Side-chain replacements in a minibinder against a bacterial transposase

Target, from the bacterial group "Transposase InsO and inactivated derivatives" (possibly a single domain): MTEAELVSKQPQPKTHRAEQRERPNIPNRLKREFDVPQPDCVWCGDITYIWAGKGWIYLAVVLDLCTRRIVGWHLSKTMDAGLVVAALDKAYQLRGKPQNIIFHSDQDSQYASVIFQQRMWRYKMKQSMSRRGNCWDNAPMERVFRSLKSEWVPKGGYQSFIDARKDIGSYLMGYYNYVRPSMEPWAIASNCGRKP

Starting binder, 80 residues: GSPYSPAQQEERARLAAMFRELLKEFKVLKKELKKIRDRNKYLVKTSKDKKKYQRQLEIVIDLIENVKRKMAMLRKLLAQ

Backbone model:
């Protein structure tokens, strides 16, 4: 992968732009309620970018708001709808194809895409989006990305996509999910639902 | 018996495996660091060459410090 090729596809930062898309007809179903009583009721999705050698790579994460565990993730060299669909698919498979989930995200075009909305419909999930310019709805996910970048990712970034995928996967599914039980109400999550 | 449930035992085994992988990476990086230092000491003749190898050294040192931090974090969890 060349730097020129990666630079031409580098996405914009996670800041809101002056001319963003018209607000989609997708309501905010979360309303700042982050204390969800059961697993597999509300999932949160977001995207971040990480330096890997000659360019940026993009990480989509799906977080369960009850357990605060990561249930799905995907890493890609392109920031498109396929990235967020793959993360959703992995979460859906991992959690045993749950139904009636509220999926919450910001208003990024990936989550507003026809392909993502069709997948939400196929999985019988209800979509929720934050209001434009409001970052309060994304606080749990911001903590995941801040922790990943401050605690785990090397200061100079990764040397390759393959190194990044291996290391980030280990962090999300191995380290982060286990640290949360020791620092979070993991036992409360067991009492939150019918899960072991 | 064990102070940990079967699920906790599996999680702790996963963390231990991560630690062992990090230790392997650490050993590889230390060997790489030695090679870079020998090269800088022995083959570098110009100020441009010296700056190039100094950057390579800084990258490897950053990766070593990162792995050491990760191992310390995991060791603390496994000691609980």
């Amino acid at each position: 992968m060349t730097e020129a090729e990666l630079v031409s596809k580098q996405p914009q930062p996670k800041t809101h732009r002056a001319e963003q898309r018209e607000r989609p007809n997708i309501p905010n179903r979360l309303k700042r309620e982050f204390d969800v009583p059961q697993p597999d009721c509300v999932w949160c999705g977001d995207i971040t970018y990480i330096w890997a050698g000659k360019g940026w790579i993009y990480l989509a994460v799906v977080l369960d708001l009850c357990t605060r565990r990561i249930v799905g993730w995907h890493l890609s060299k392109t920031m498109d709808a396929g990235l967020v669909v793959a993360a959703l698919d992995k979460a859906y498979q991992l959690r045993g194809k749950p139904q009636n989930i509220i999926f919450h995200s910001d208003q990024d075009s990936q989550y507003a895409s026809v392909i993502f909305q069709q997948r939400m419909w196929r999985y019988k999930m209800k979509q929720s989006m934050s209001r434009r310019g409001n970052c309060w709805d994304n606080a749990p996910m911001e903590r995941v990305f801040r922790s990943l970048k401050s605690e785990w990712v090397p200061k100079g970034g990764y040397q390759s996509f393959i190194d990044a995928r291996k290391d980030i996967g280990s962090y999300l599914m191995g380290y982060y999910n286990y640290v949360r039980p020791s620092m979070e109400p993991w036992a409360i999550a067991s009492n939150c639902g019918r899960k072991p | 018996g064990s102070p940990y449930s079967p699920a906790q035992q599996e999680e702790r085994a996963r963390l231990a495996a991560m630690f062992r992988e990090l230790l392997k990476e650490f050993k590889v990086l230390k060997k790489e660091l030695k090679k870079i230092r020998d090269r800088n000491k022995y083959l570098v003749k110009t100020s441009k060459d010296k700056k190039k190898y100094q950057r390579q050294l800084e990258i490897v040192i950053d990766l070593i410090e990162n792995v050491k931090r990760k191992m310390a974090m995991l060791r603390k969890l496994l000691a609980q």

The site is largely helical and includes target Glu151, Trp152, Asp167, Gly174, Tyr175 and Tyr178, with Pro154 and Gln159 in a loop and Arg69 on a strand. The binder faces it with two helices. All structures and binding effects here are computed, not measured, and may be mistaken. Each variant is compared with the parent sequence, the best design so far.

How does changing binder glutamate 11 to tyrosine and leucine 77 to valine affect predicted binding?

Result: It boosts predicted binding, and both replacements are kept. On the first helix, Tyr11 lies against target Tyr178, as glutamate did. On the second, residue 77 trades target Tyr175 for Val179. This variant cannot separate their contributions.

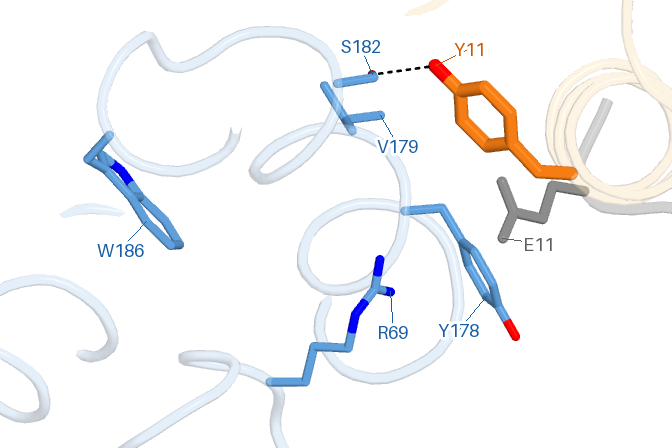
Glutamate 11 to tyrosine near target Arg69, Tyr178 and Trp186, with the old side chain gray, the new one orange and target residues blue. The close-ups each come from a single predicted structure, whose polar contacts are dashed; only those that persist from model to model count as bonds in the text.

Which is predicted to bind more strongly, the parent sequence or a variant changing glutamine 9 to arginine, leucine 29 to lysine and glutamate 32 to lysine?

Result: The variant is predicted to be stronger and becomes the parent sequence. These first-helix positions make no lasting target contact before or after. Elsewhere, binder Lys70 gains a hydrogen bond to the target backbone and Asp62 loses one, so the benefit may be indirect.

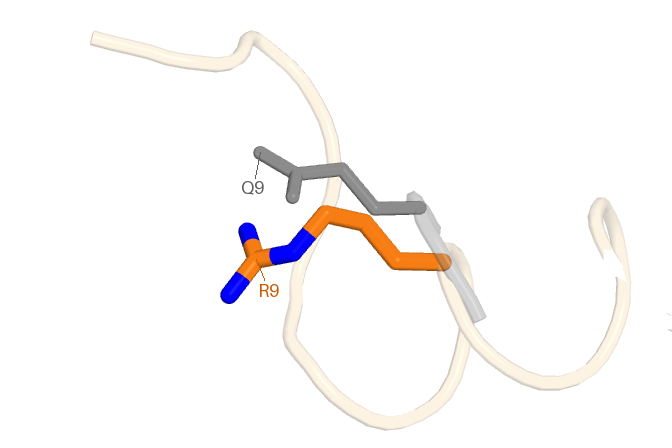
Glutamine 9 to arginine, with no target residue close enough to draw.

Does changing alanine 7 to serine, tyrosine 11 to phenylalanine and arginine 69 to proline in the binder raise modelled binding?

Result: It doesn't; predicted binding falls steeply, and no reliable complex emerges. In the parent sequence, Ala7 has no steady partner, Tyr11 meets target Tyr178, and Arg69 grazes target Glu151. Proline may disrupt the second helix, though its effect is not isolated.

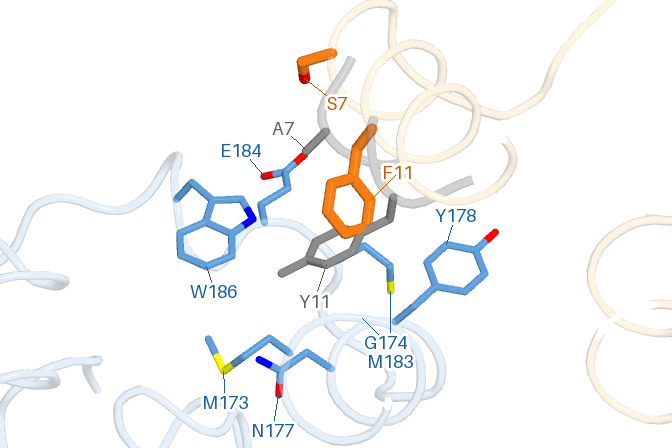
Tyrosine 11 to phenylalanine and alanine 7 to serine, overlaid on the earlier pose near target Tyr178 and Trp186.

Would changing arginine 69 to glutamine, lysine 70 to valine and methionine 73 to valine make the binder better?

Result: Probably not; it looks far worse and cannot be placed with confidence. Binder Lys70 normally pairs with target Asp167 and hydrogen-bonds to the Trp152 backbone, while binder Met73 nestles among target Glu151, Trp152 and Tyr175. Short valines probably reproduce neither role.

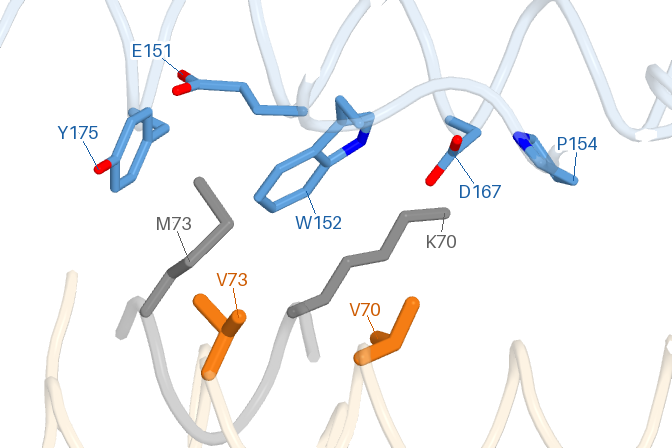
Lysine 70 to valine and methionine 73 to valine, overlaid on the earlier pose near target Trp152, Asp167 and Tyr175.

Is the binder expected to stick better after changing its arginine 12 to valine and arginine 69 to lysine?

Result: No, predicted binding is much worse, with no dependable pose. Valine cannot supply the hydrogen bond that binder Arg12 makes to target Tyr178, although the second replacement may also contribute.

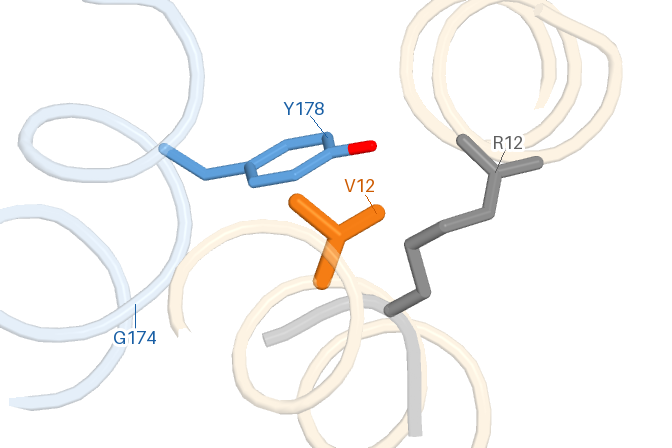
Arginine 12 to valine, overlaid on the earlier pose near target Gly174 and Tyr178.

What does changing asparagine 66 to tyrosine and methionine 73 to isoleucine do to computed binding?

Result: It severely erodes predicted binding and leaves the binder's placement uncertain. Binder Asn66 hydrogen-bonds to the backbone of target Trp152 and rests on Pro154. A tyrosine ring may be too bulky there, and branched isoleucine may fit poorly where flexible methionine sat.

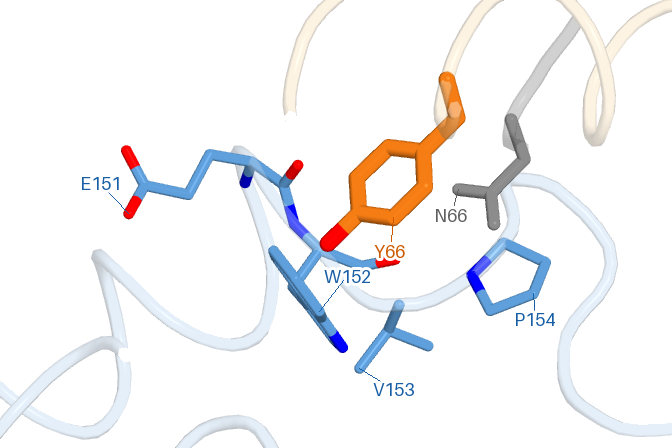
Asparagine 66 to tyrosine, overlaid on the earlier pose near target Trp152 and Pro154.

Which ranks higher, the parent sequence or a variant changing leucine 15 to aspartate, arginine 69 to methionine and lysine 70 to arginine?

Result: The parent sequence is predicted to bind far more strongly, and the variant finds no convincing pose. Aspartate puts charge where binder Leu15 touched target Tyr175 and Tyr178. Arginine preserves the charge of binder Lys70 but perhaps not its fit. No single cause is established.

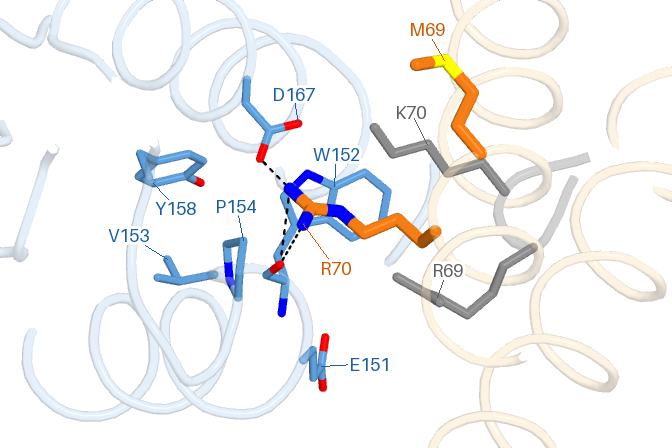
Lysine 70 to arginine and arginine 69 to methionine near target Glu151, Trp152 and Asp167.

Does changing binder leucine 63 to methionine and arginine 69 to lysine raise modelled binding?

Result: It doesn't; it lowers predicted binding. The binder shifts, and its second-helix residue 63 keeps target Gln159 but loses Pro154. Binder Lys69 gains a hydrogen bond to the backbone of target Ser150, showing that a new bond need not mean a better design.

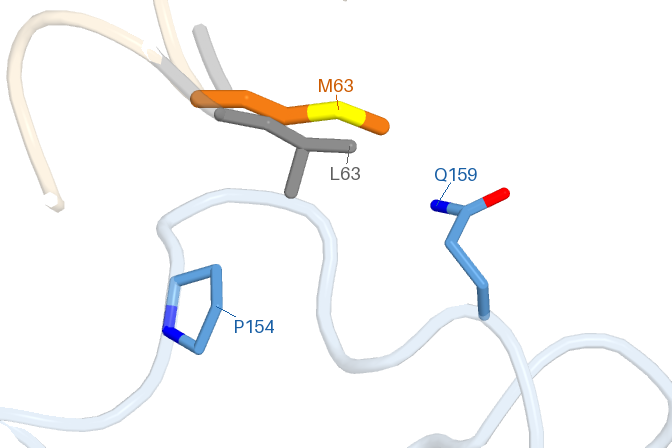
Leucine 63 to methionine near target Pro154 and Gln159.

Would changing tyrosine 11 to glutamate make the binder better?

Result: Probably not; it looks unchanged, and Tyr11 stays. Glutamate still lies against target Tyr178 and adds a salt bridge to target Arg69, while binder Leu15 loses target Tyr175. This reversal hints that Val77 mattered more in the first variant, although other residues have changed since.

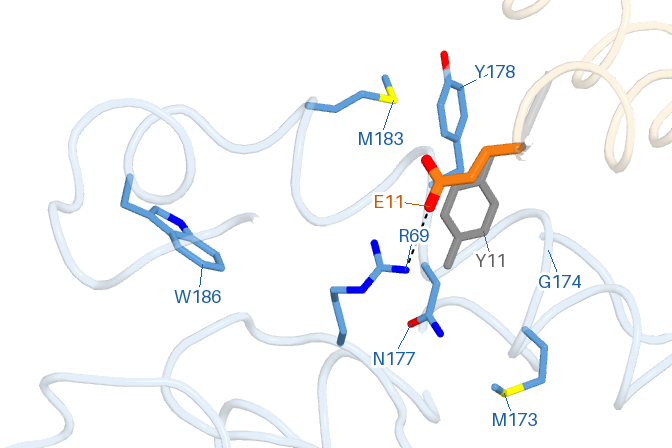
Tyrosine 11 to glutamate near target Arg69, Tyr178 and Trp186.

Is changing leucine 74 to phenylalanine expected to help the binder stick?

Result: No, it makes modelled binding far worse. This second-helix residue keeps target Tyr175 and adds Trp152, but the binder moves: its Arg12 loses target Tyr178 and its Leu15 loses target Tyr175. The larger ring appears to dislodge the first helix.

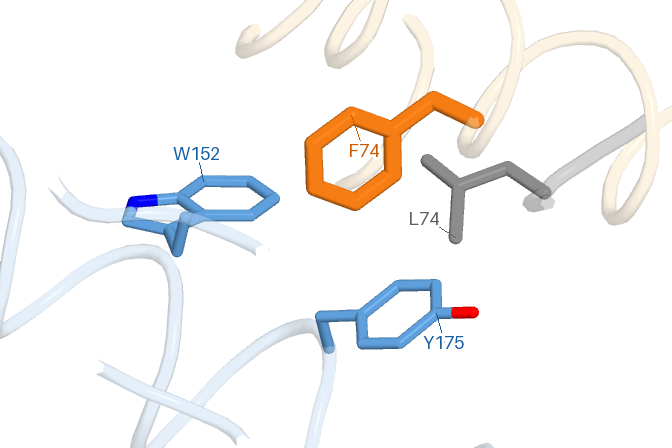
Leucine 74 to phenylalanine near target Trp152 and Tyr175, with the old binder overlaid on the new pose.

How does changing leucine 15 to tyrosine affect computed binding?

Result: It boosts predicted binding and is carried forward. Leucine touched target Tyr175 and Tyr178; tyrosine lies against Gly174 and Tyr178 and hydrogen-bonds to target Arg69. The pose shifts, bringing binder Phe19 onto target Gly174, Tyr175 and Tyr178, while binder Arg12 loses its hold on Tyr178 and binder Met18 leaves Trp152. A ring with a polar tip seems to suit this aromatic patch bordered by arginine.

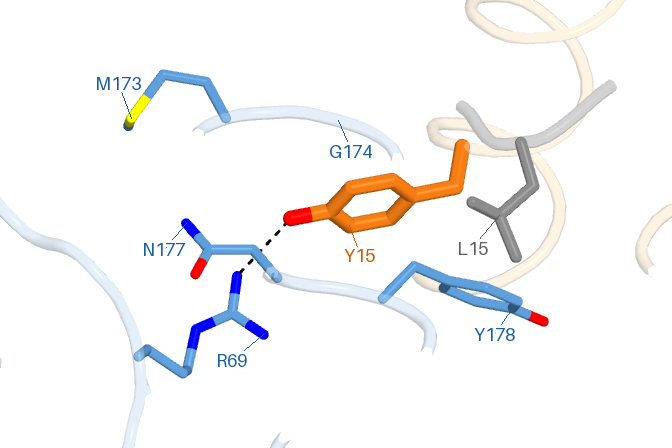
Leucine 15 to tyrosine near target Arg69, Gly174 and Tyr178, with the old binder overlaid on the new pose.

Which is predicted to bind more strongly, the parent sequence or a variant changing arginine 12 to valine, leucine 22 to histidine and isoleucine 59 to tyrosine?

Result: The parent sequence, by a wide predicted margin. Binder Tyr59 gains target Tyr158 and Gln159, and binder Val12 reaches Val179, but residue 22 loses target Ser170. In the shifted pose, binder Tyr11 also parts from target Arg69 and Pro185. The new contacts may come at the expense of the overall fit.

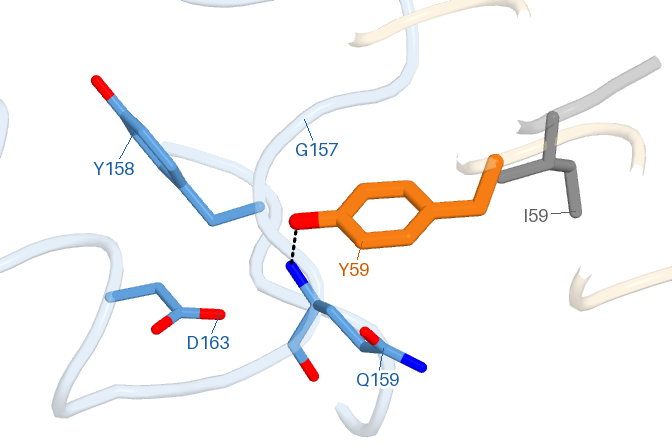
Isoleucine 59 to tyrosine near target Tyr158 and Gln159.

Does changing lysine 70 to leucine raise modelled binding?

Result: It doesn't; predicted binding drops sharply, leaving no trustworthy pose. Leucine is hydrophobic enough to lie against target Trp152, but its side chain can neither bond to that residue's backbone nor pair with target Asp167. This lone replacement suggests that lysine's charged tip matters greatly.

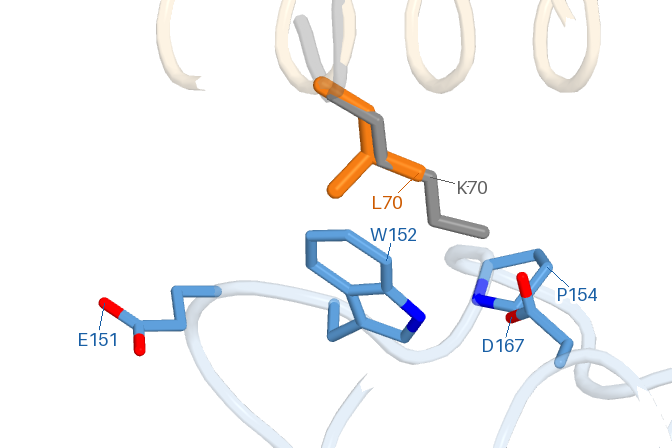
Lysine 70 to leucine, overlaid on the earlier pose near target Trp152 and Asp167.

Would changing phenylalanine 26 to aspartate, isoleucine 59 to leucine and lysine 70 to isoleucine make the binder better?

Result: Probably not; it looks far worse, with no reliable placement. Binder Phe26 and Lys70 both touched target Trp152, while binder Ile59 only brushed Gln159. Losing lysine could be enough, and aspartate in place of a first-helix ring may add to the cost.

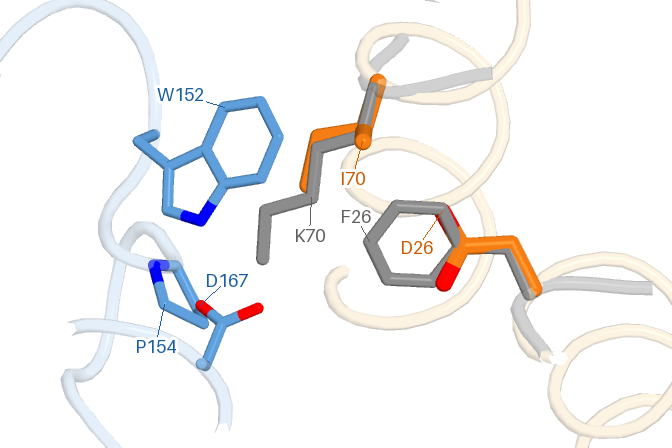
Lysine 70 to isoleucine and phenylalanine 26 to aspartate, overlaid on the earlier pose near target Trp152, Pro154 and Asp167.

Is the binder expected to stick better after changing tyrosine 42 to glutamate and arginine 55 to lysine?

Result: No, predicted binding stays roughly where it was, and the parent sequence is retained. Binder residue 42 has no steady partner in either form. Residue 55 gains a contact with target Ser8, with no evident benefit.

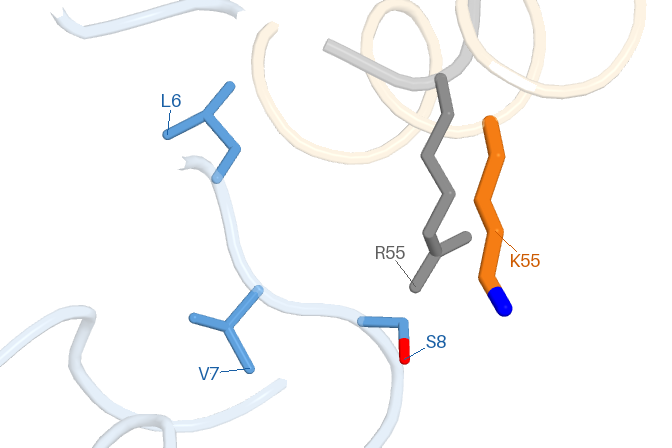
Arginine 55 to lysine near target Leu6, Val7 and Ser8.

The best design overall is: GSPYSPAQREYRARYAAMFRELLKEFKVKKKKLKKIRDRNKYLVKTSKDKKKYQRQLEIVIDLIENVKRKMAMLRKVLAQ

It carries Arg9, Tyr11, Tyr15, Lys29, Lys32 and Val77. Its interface is confidently modelled, and it is predicted to bind far better than the starting binder.

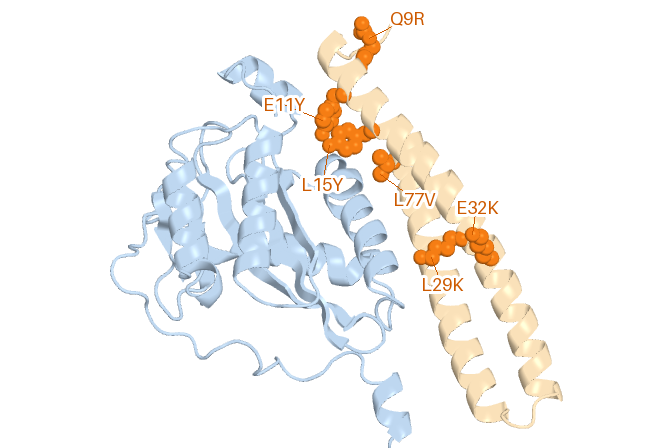
The whole final complex, with the target pale blue, the binder pale orange and side chains that differ from the start as orange spheres.

On the binder's second helix, the predictions favor lysine at 70, linking target Trp152 and Asp167. Around it, they favor leucine at 63 against target Pro154, a small hydrogen-bonding asparagine at 66 and flexible methionine at 73, although these were changed only in combinations. Compact Val77 meets target Tyr175, Tyr178 and Val179.

On the first helix, they favor aromatic side chains around target Gly174 and Tyr178, especially tyrosine at 15, which reaches target Arg69 and is flanked by binder Tyr11 and Phe19. Position 11 also tolerated glutamate before Tyr15 arrived. Binder Phe26 lies against target Trp152, and binder Glu25 pairs with target Lys166.

The predictions argue most clearly against leucine at binder position 70 and a bulky ring at 74. Less directly, they discourage proline within the second helix and acidic side chains at 15 or 26.